# Sequence edits in a minibinder against Streptomyces RibD

The binder covered a largely loop-built surface of the riboflavin biosynthesis protein RibD from Streptomyces. One stretch offered tryptophan, phenylalanine and proline side chains around a short helix, and another offered prolines, asparagines and an arginine.

Target sequence: MKIRARVSMSADGYVTTPSGWPALTADPAFVSGESHGIREFLEGCEAAVMGRTTFEPALTNNRWPWPNLDVFVLGSHRPAGTPDHVVTDSDPARLLERIRAANRGGDVHLVGGARTIQTFHALGALDTLELVIVPLLFGGGTRLTPALDPSAGLTFQRERALPGGSVEIVYSCKGSRPPLPGAPASQR

Starting 66-residue minibinder: MKTIFVQEAVATWDALRERGEKTYTIDPSLRLVKVGGVYVAVDLLVLVDAYRFDTAEELKAYLDRR

A model of the two together, with the target as the first chain:
């Protein structure tokens, strides 16, 4: 079982445009449901884990976002109307134990948001960070950091070109690479 | 209701916001603008989808079914 995060970003490191759109929306070659390796990524997953604010919009919608995935939600409370098959927990370590106990050999999509990604990373539970670099410079927007420790090491695993000039890069977060010399003690 | 390209909807939303026109974020997964007599939405809930609604009734029907 691997807990995997997949994030699009600009070549200058922004996960959103300056106006706050996900980076993939700026890619002229993006086609919903087909681009950026999303289908292949999800085919390897049996479960999704996310924060409550990421989950809640699904409760007022006729289209369920995760039809083939077990759903786990981190939050202070279980939202009203949450389906019985959805697991909720306020304790990140306990939720992680529940994810592991339910696992049947497939991977887990760590959907987001940034705070939830940070929480699982701090538990040592984020196994891979998969980046899709769009061939654009945004000059502003939201960074993936400071949600993650900027001194944390990453180990290269693989890369590939995607249609339209984007590049997929996969890093292991379990790498043993030492922190950068002189890195700030904390960036929150 | 008509499906439109995501890039078109995003560009429309950004252009109106840059001009100081009213833009709406209904929830973290749904952004909307009114352009003249039509509405343009980007829905991030399931995938990244974009729509145009020619009337308020079409928009309301979508919001009620979404």
């Amino acid at each position: 079982m691997k807990i995997r995060a997949r994030v699009s970003m600009s070549a200058d490191g922004y996960v959103t445009t300056p106006s706050g759109w996900p980076a993939l929306t700026a890619d002229p070659a993006f086609v919903s449901g087909e681009s950026h390796g999303i289908r292949e990524f999800l085919e390897g997953c049996e479960a999704a884990v996310m924060g409550r604010t990421t989950f809640e919009p699904a409760l007022t919608n006729n289209r369920w976002p995760w039809p083939n995935l077990d759903v786990f939600v981190l939050g202070s409370h279980r939202p009203a109307g949450t389906p019985d098959h959805v697991v909720t927990d306020s304790d990140p370590a306990r939720l992680l134990e529940r994810i592991r106990a339910a696992n049947r050999g497939g991977d887990v999509h760590l959907v987001g948001g940034a705070r939830t990604i940070q929480t699982f990373h701090a538990l040592g539970a984020l196994d891979t960070l998969e980046l899709v670099i769009v061939p654009l410079l945004f000059g502003g927007g939201t960074r993936l950091t400071p949600a993650l420790d900027p001194s944390a090491g990453l180990t290269f695993q693989r890369e590939r070109a995607l249609p339209g000039g984007s590049v997929e890069i996969v890093y292991s977060c379990k790498g043993s690479r030492p922190p950068l010399p002189g890195a700030p003690a904390s960036q929150r | 209701m008509k499906t439109i390209f995501v890039q078109e909807a995003v560009a429309t939303w950004d252009a109106l916001r840059e001009r100081g026109e009213k833009t709406y974020t209904i929830d973290p997964s749904l952004r909307l603008v009114k352009v003249g007599g039509v509405y343009v939405a980007v829905d991030l809930l399931v995938l990244v989808d974009a729509y145009r609604f020619d009337t308020a009734e079409e928009l309301k029907a979508y919001l009620d079914r979404r």

All structures were computed, and the effect of each edit on binding was inferred from prediction rather than measured. Each variant was made from, and compared with, the best design so far, called the baseline.

## The binder's ends and fourth strand

The first variant combined V6E and R66Q. The binder's Val6, in helix 1, had packed on target Thr25, and its terminal Arg66 had lain against target Asn61, with a backbone hydrogen bond to Asn62. After these edits, the binder was predicted to hold the target far more loosely than the baseline did. No reliable pose emerged, so a charge at a packing site and the loss of the arginine both remained possible causes.

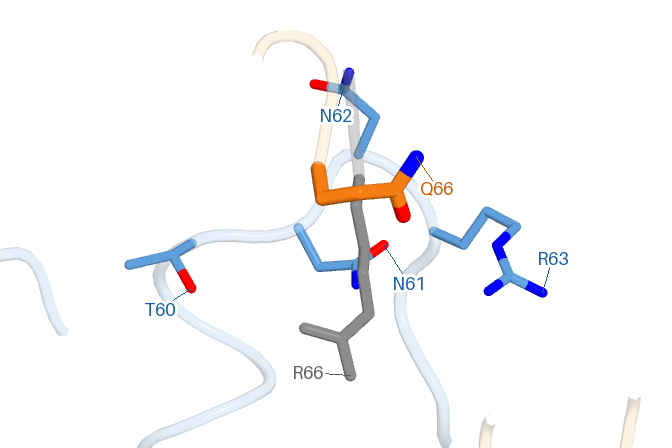
R66Q laid onto the baseline pose near target Asn61, Asn62 and Arg63, with the old side chain gray, the new one orange and target residues blue. In every panel, a dashed line is a polar contact in that particular model; the description keeps to bonds found in a majority of the models.

D49E and Y51F altered strand 4, where the binder's Asp49 had bonded to target Ser32 and Arg63, and its Tyr51 had grazed Arg63. The pair yielded a binder predicted to grip more firmly, and it became the baseline. Glu49 kept the salt bridge but not the serine bond, and Phe51 made no lasting contact. The binder's Tyr62 gained a hydrogen bond to target Arg63, and its Val6 reached target Phe30. The longer acid may have let the binder settle better, although neither edit was tested alone.

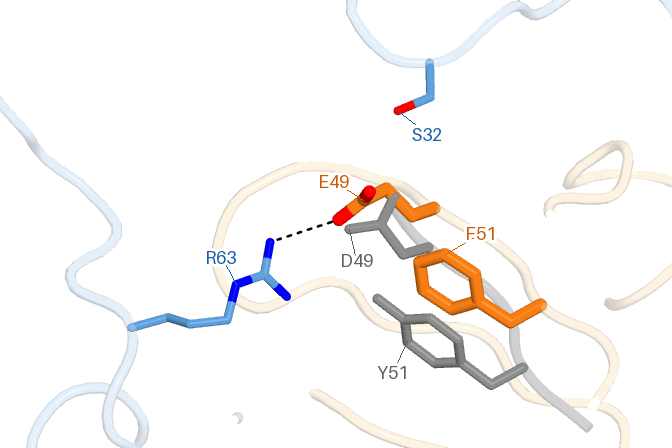
D49E and Y51F with target Ser32 and Arg63.

R65F and R66N changed the C-terminus. The binder's Arg65 had brushed target Asn62 and Arg63, while its Arg66 had hydrogen-bonded to Asn61 and to the backbone of both those residues. Applied to the baseline, the edits gave a looser predicted binder. Phe65 packed on the target asparagines, but Asn66 disengaged, suggesting that the new packing did not repay the lost polar contacts.

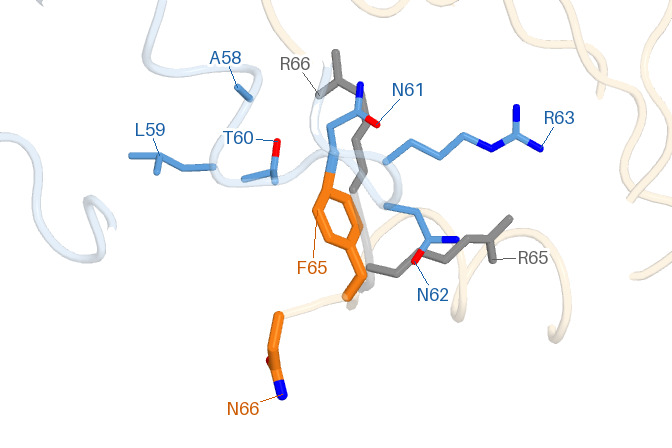
R65F and R66N near target Asn61, Asn62 and Arg63, with the old binder laid onto the new pose.

## The central strands and loops

R31I and V48S replaced the binder's Arg31, which had rested on target Trp21 from strand 2, and its Val48, which had packed on target Leu24 and Phe30 with a backbone bond to Ser32. With these edits, the modelled complex seemed far more loosely bound. Its arrangement was uncertain. Serine would cover the nonpolar patch poorly, and branched isoleucine might not lie along the tryptophan as arginine had.

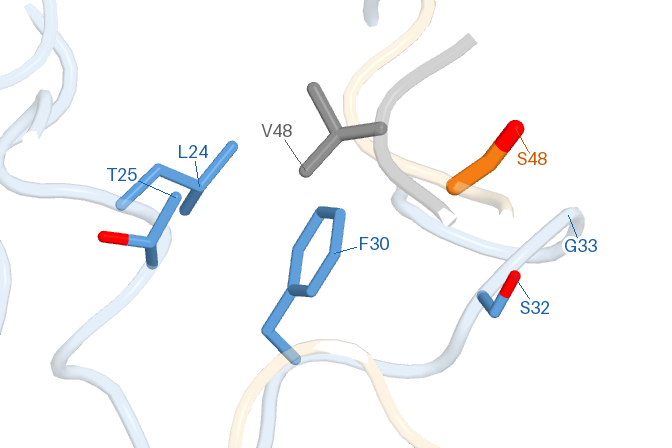
V48S with target Leu24, Phe30 and Ser32.

V10H and L45E involved the binder's Val10, set against target Trp21, and its loop residue Leu45, set against target Pro57, Asn61 and Pro65. In this variant, the predicted hold was much weaker, and the binder could not be placed with confidence. Both edits put polar groups at packing sites, probably at a high cost in displaced water.

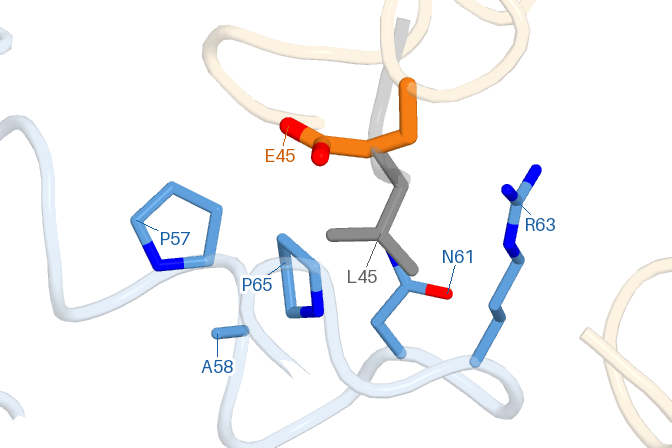
L45E with target Pro57, Asn61 and Pro65.

P28D and L45V changed two binder loop residues that had shared target Pro57, with Leu45 also reaching Asn61 and Pro65. Against the baseline, predicted binding was far worse. The binder's Asp28 made no stable contact, its Val45 reached only Pro57, and its Asp43 lost a salt bridge to target Arg63. Valine was nonpolar but apparently too short to span the patch, though the proline replacement may have contributed.

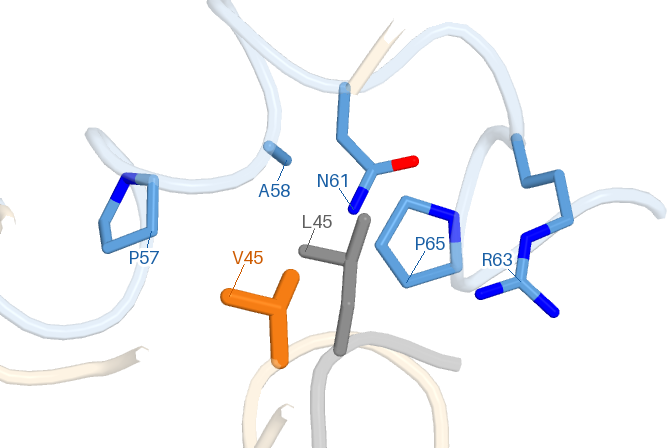
L45V with target Pro57, Asn61 and Pro65.

R31L and V46A replaced the binder's Arg31, on target Trp21, and its loop residue Val46, on target Arg63 and Pro65. After these edits, the binder was expected to hold on far more loosely. Leu31 still met the tryptophan, but Ala46 retained only the proline, and the hydrogen bonds from binder Tyr62 to target Arg63 and binder Arg66 to target Asn61 disappeared. Trimming the valine may have loosened this side, or position 31 may have needed its charge.

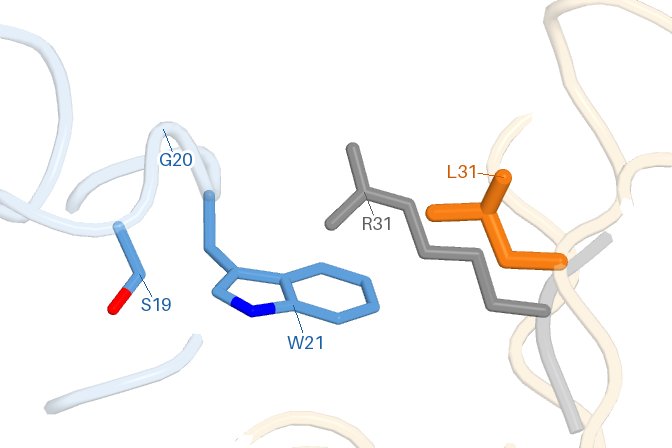
R31L with target Ser19, Gly20 and Trp21.

V42Y and D43S lay in strand 3, where the binder's Val42 had packed on target Trp21 and its Asp43 had paired with target Arg63. They yielded a binder predicted to grip much less firmly, with no dependable docking geometry. Tyrosine could have crowded the tryptophan, while serine removed a complementary charge.

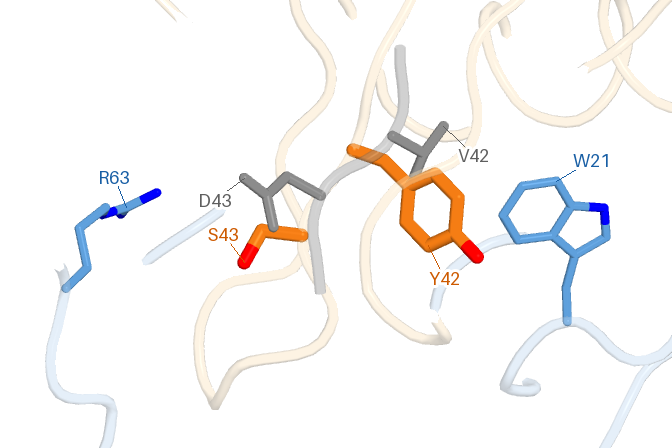
V42Y and D43S laid onto the baseline pose, with target Trp21 and Arg63.

## Helix 1 and strand 4

V6E and D14E both fell in helix 1. The binder's Val6 had packed on target Thr25 and Phe30, and its Asp14 had hydrogen-bonded to target Ser19 and Trp21. These edits gave a far looser predicted binder, whose position was unresolved. Glutamate seemed ill-suited beside the phenylalanine, and even a slightly longer acid at position 14 might have overshot its partners.

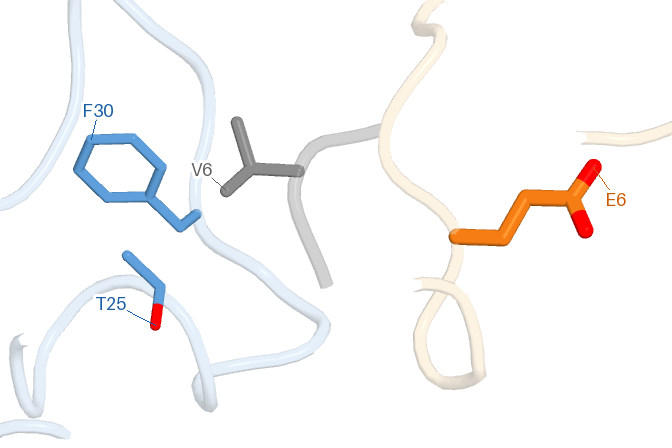
V6E laid onto the baseline pose, with target Thr25 and Phe30.

V48Y and E49N replaced the binder's Val48, against target Leu24 and Phe30, and its Glu49, paired with target Arg63. With them, the modelled complex seemed much more loosely bound. Tyr48 kept the backbone bond to target Ser32 and the Leu24 contact but traded Phe30 for Pro22, while Asn49 only skimmed Ser32. The displaced packing, the lost salt bridge or both probably accounted for the drop.

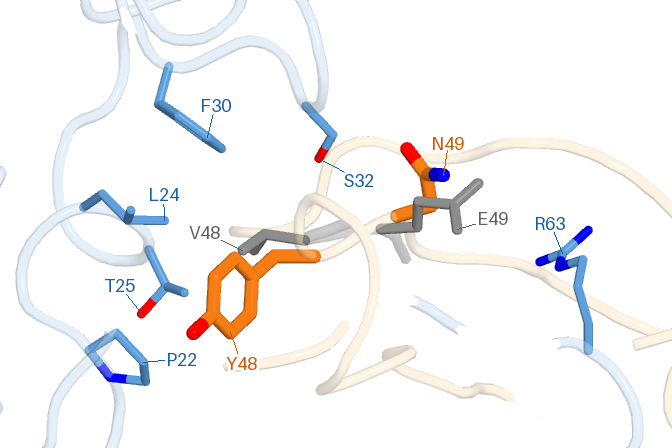
V48Y and E49N with target Pro22, Leu24, Phe30, Ser32 and Arg63.

## Contacts around target Trp21 and the Asn61 loop

R31Y and Y62T changed the binder's Arg31, which had packed on target Trp21, and its Tyr62, which had bonded to target Arg63 from helix 2. In this variant, the predicted hold was far weaker. Neither new residue engaged the target consistently, and the binder's Leu45 left target Pro57 and Asn61, suggesting a wider shift in the pose.

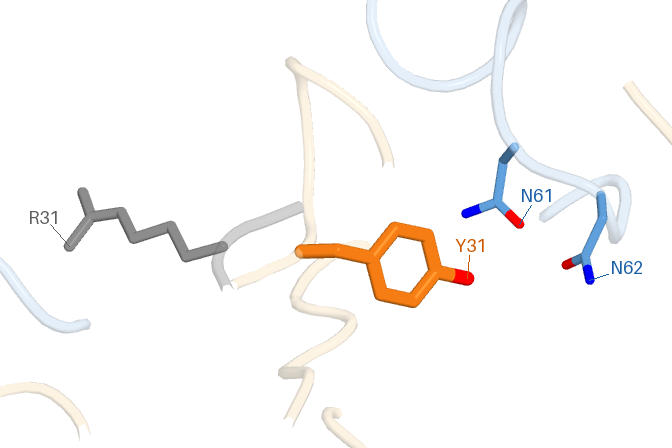
R31Y near target Asn61 and Asn62, with the old binder laid onto the new pose.

D14Q and R66Q placed amides where the binder's Asp14 had bonded to target Ser19 and Trp21, and its Arg66 to the target's Asn61 loop. Relative to the baseline, computed binding was much worse, and no credible pose was found. Glutamine can form hydrogen bonds, but it may have lacked the charge or geometry needed at either site.

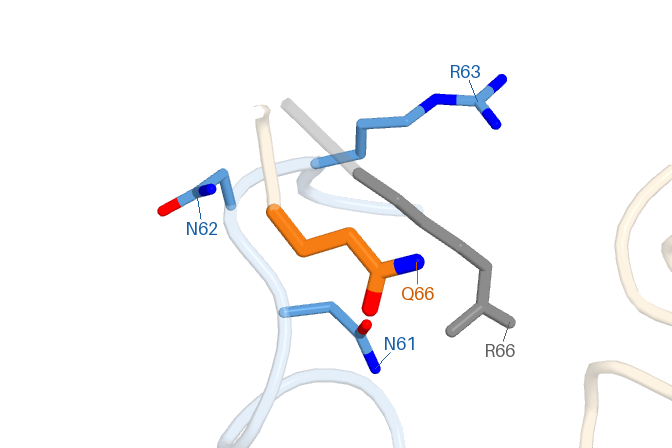
R66Q laid onto the baseline pose, with target Asn61, Asn62 and Arg63.

F5L and R31K replaced the binder's Phe5, a loop residue at the edge of target Phe30, and its Arg31, on target Trp21. After these edits, the binder was predicted to hold on more tightly, and this variant became the baseline. Leu5 had no persistent contact, and Lys31 still packed on the tryptophan. Lysine preserved a long, flexible, positive side chain suited to an aromatic ring, but the contacts did not explain the gain.

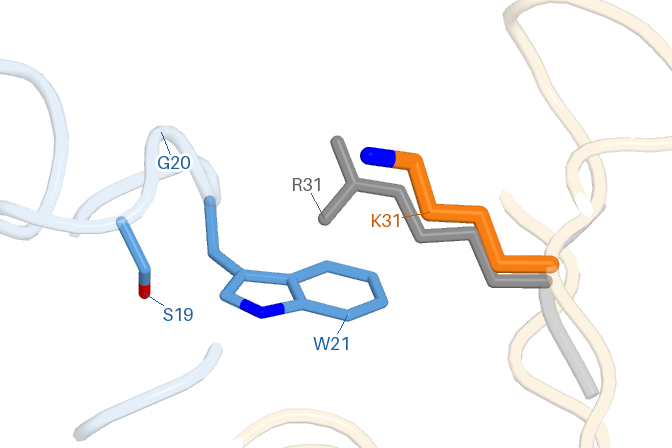
R31K with target Ser19, Gly20 and Trp21.

D14P and R66L removed the polar side chains linking binder Asp14 to target Ser19 and Trp21, and binder Arg66 to target Asn61. The pair yielded a binder predicted to grip far less firmly, without a well-defined placement. Neither replacement side chain could hydrogen-bond, and proline probably also disturbed helix 1.

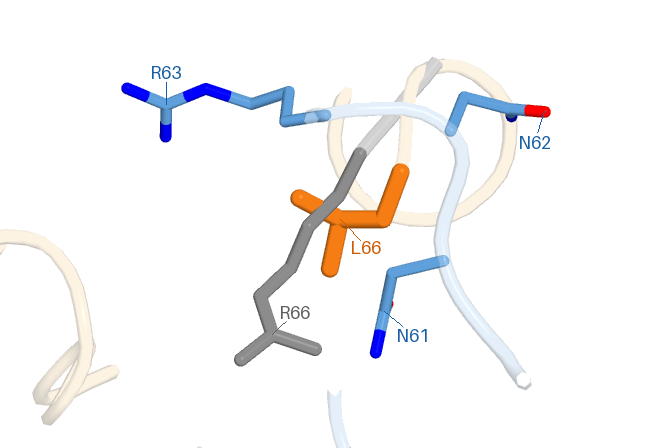
R66L laid onto the baseline pose, with target Asn61, Asn62 and Arg63.

V10A and R66F altered the binder's Val10, on target Trp21, and its Arg66, bonded to the target's Asn61 loop. Applied to the baseline, they gave a much looser predicted binder. Ala10 still touched the tryptophan, but Phe66 merely brushed target Asn62, and binder Val46 left target Arg63. Loss of the terminal hydrogen bonds was a plausible cause, as was thinner packing by alanine.

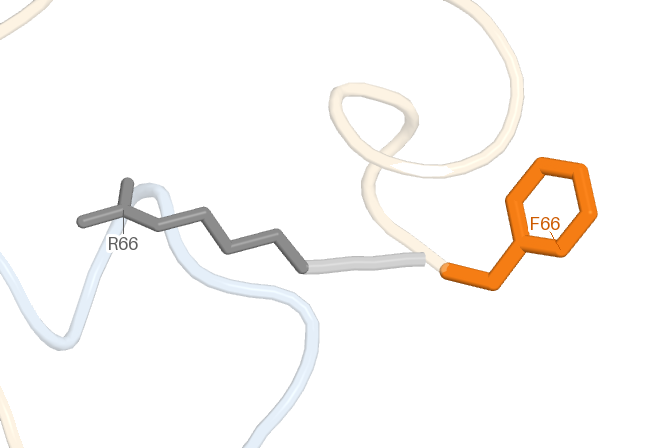
R66F, with the old binder laid onto the new pose and no target residue close enough to draw.

## The face of helix 1 and the surroundings of target Arg63

Q7A and W13Y changed the binder's Gln7, which had lain against target Ala26, Asp27 and Pro28, and its Trp13, which had packed on target Trp21. With these edits, the modelled complex seemed more tightly bound, and both were carried forward. Ala7 packed on target Ala26 and Pro28 and formed a backbone-to-backbone hydrogen bond with Thr25. Tyr13 kept the tryptophan contact, while binder Val48 lost target Leu24. The smaller side chains may have let the helix approach more closely, although their effects were not separated.

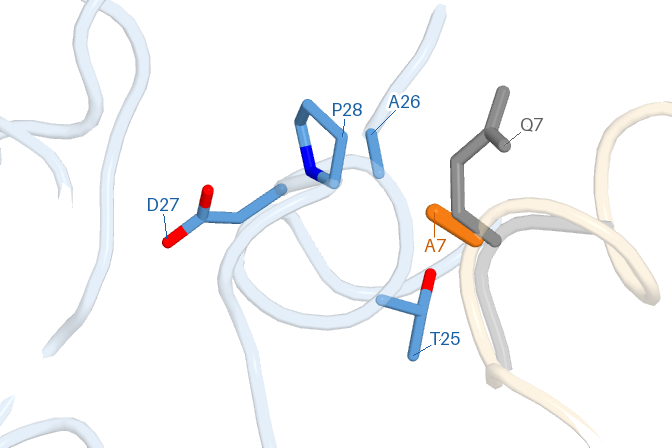
Q7A with target Thr25, Ala26, Asp27 and Pro28.

D43P and Y62L replaced the binder's Asp43 and Tyr62, both by then only marginally in contact with target Arg63. In this variant, the predicted hold was far weaker, and the pose was indeterminate. Such faint contacts did not explain the drop, which might instead have reflected damage to the binder's fold, for example from proline in strand 3.

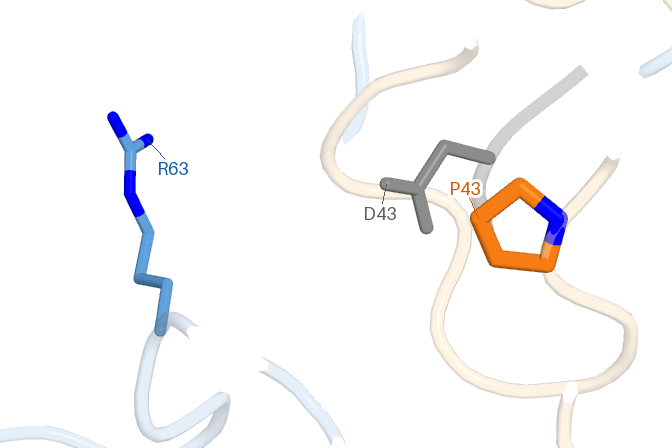
D43P with target Arg63.

## What the surface favored

The best design carried F5L, Q7A, W13Y, R31K, D49E and Y51F. It had a confidently modelled interface and was predicted to bind far better than the starting design.

Final sequence: MKTILVAEAVATYDALRERGEKTYTIDPSLKLVKVGGVYVAVDLLVLVEAFRFDTAEELKAYLDRR

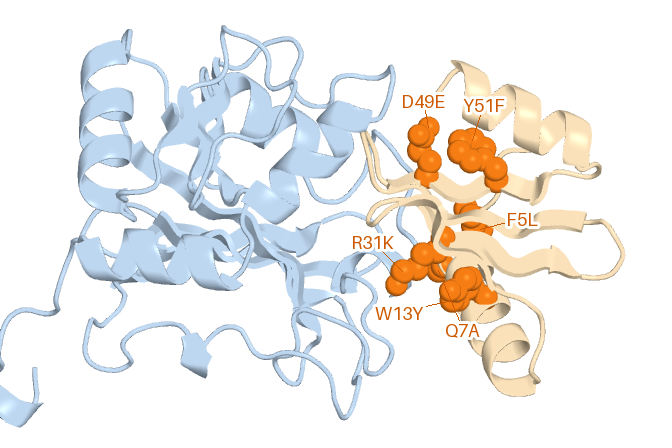
The whole final complex, with the target pale blue, the binder pale orange and side chains that differ from the start as orange spheres.

Because edits came in pairs, preferences at single positions remained inferences. Around target Trp21, the predictions favored compact valines at binder positions 10 and 42, an aromatic ring at 13, a long basic side chain at 31 and a short acid at 14 that also reached target Ser19. They favored valines at 6 and 48 against target Phe30, and a small residue at 7 beside the target's short helix.

Across the target's Pro57 to Pro65 stretch, they favored proline at binder position 28, leucine at 45 and valine at 46, with an acid at 49 for target Arg63 and arginine at 66 for the Asn61 loop. Aspartate was best retained at 43 and tyrosine at 62. The predictions disfavored variants that put polar groups at the nonpolar packing sites, shrank or greatly enlarged the aliphatic side chains there, introduced proline into a helix or strand, or replaced the binder's Asp14 or Arg66.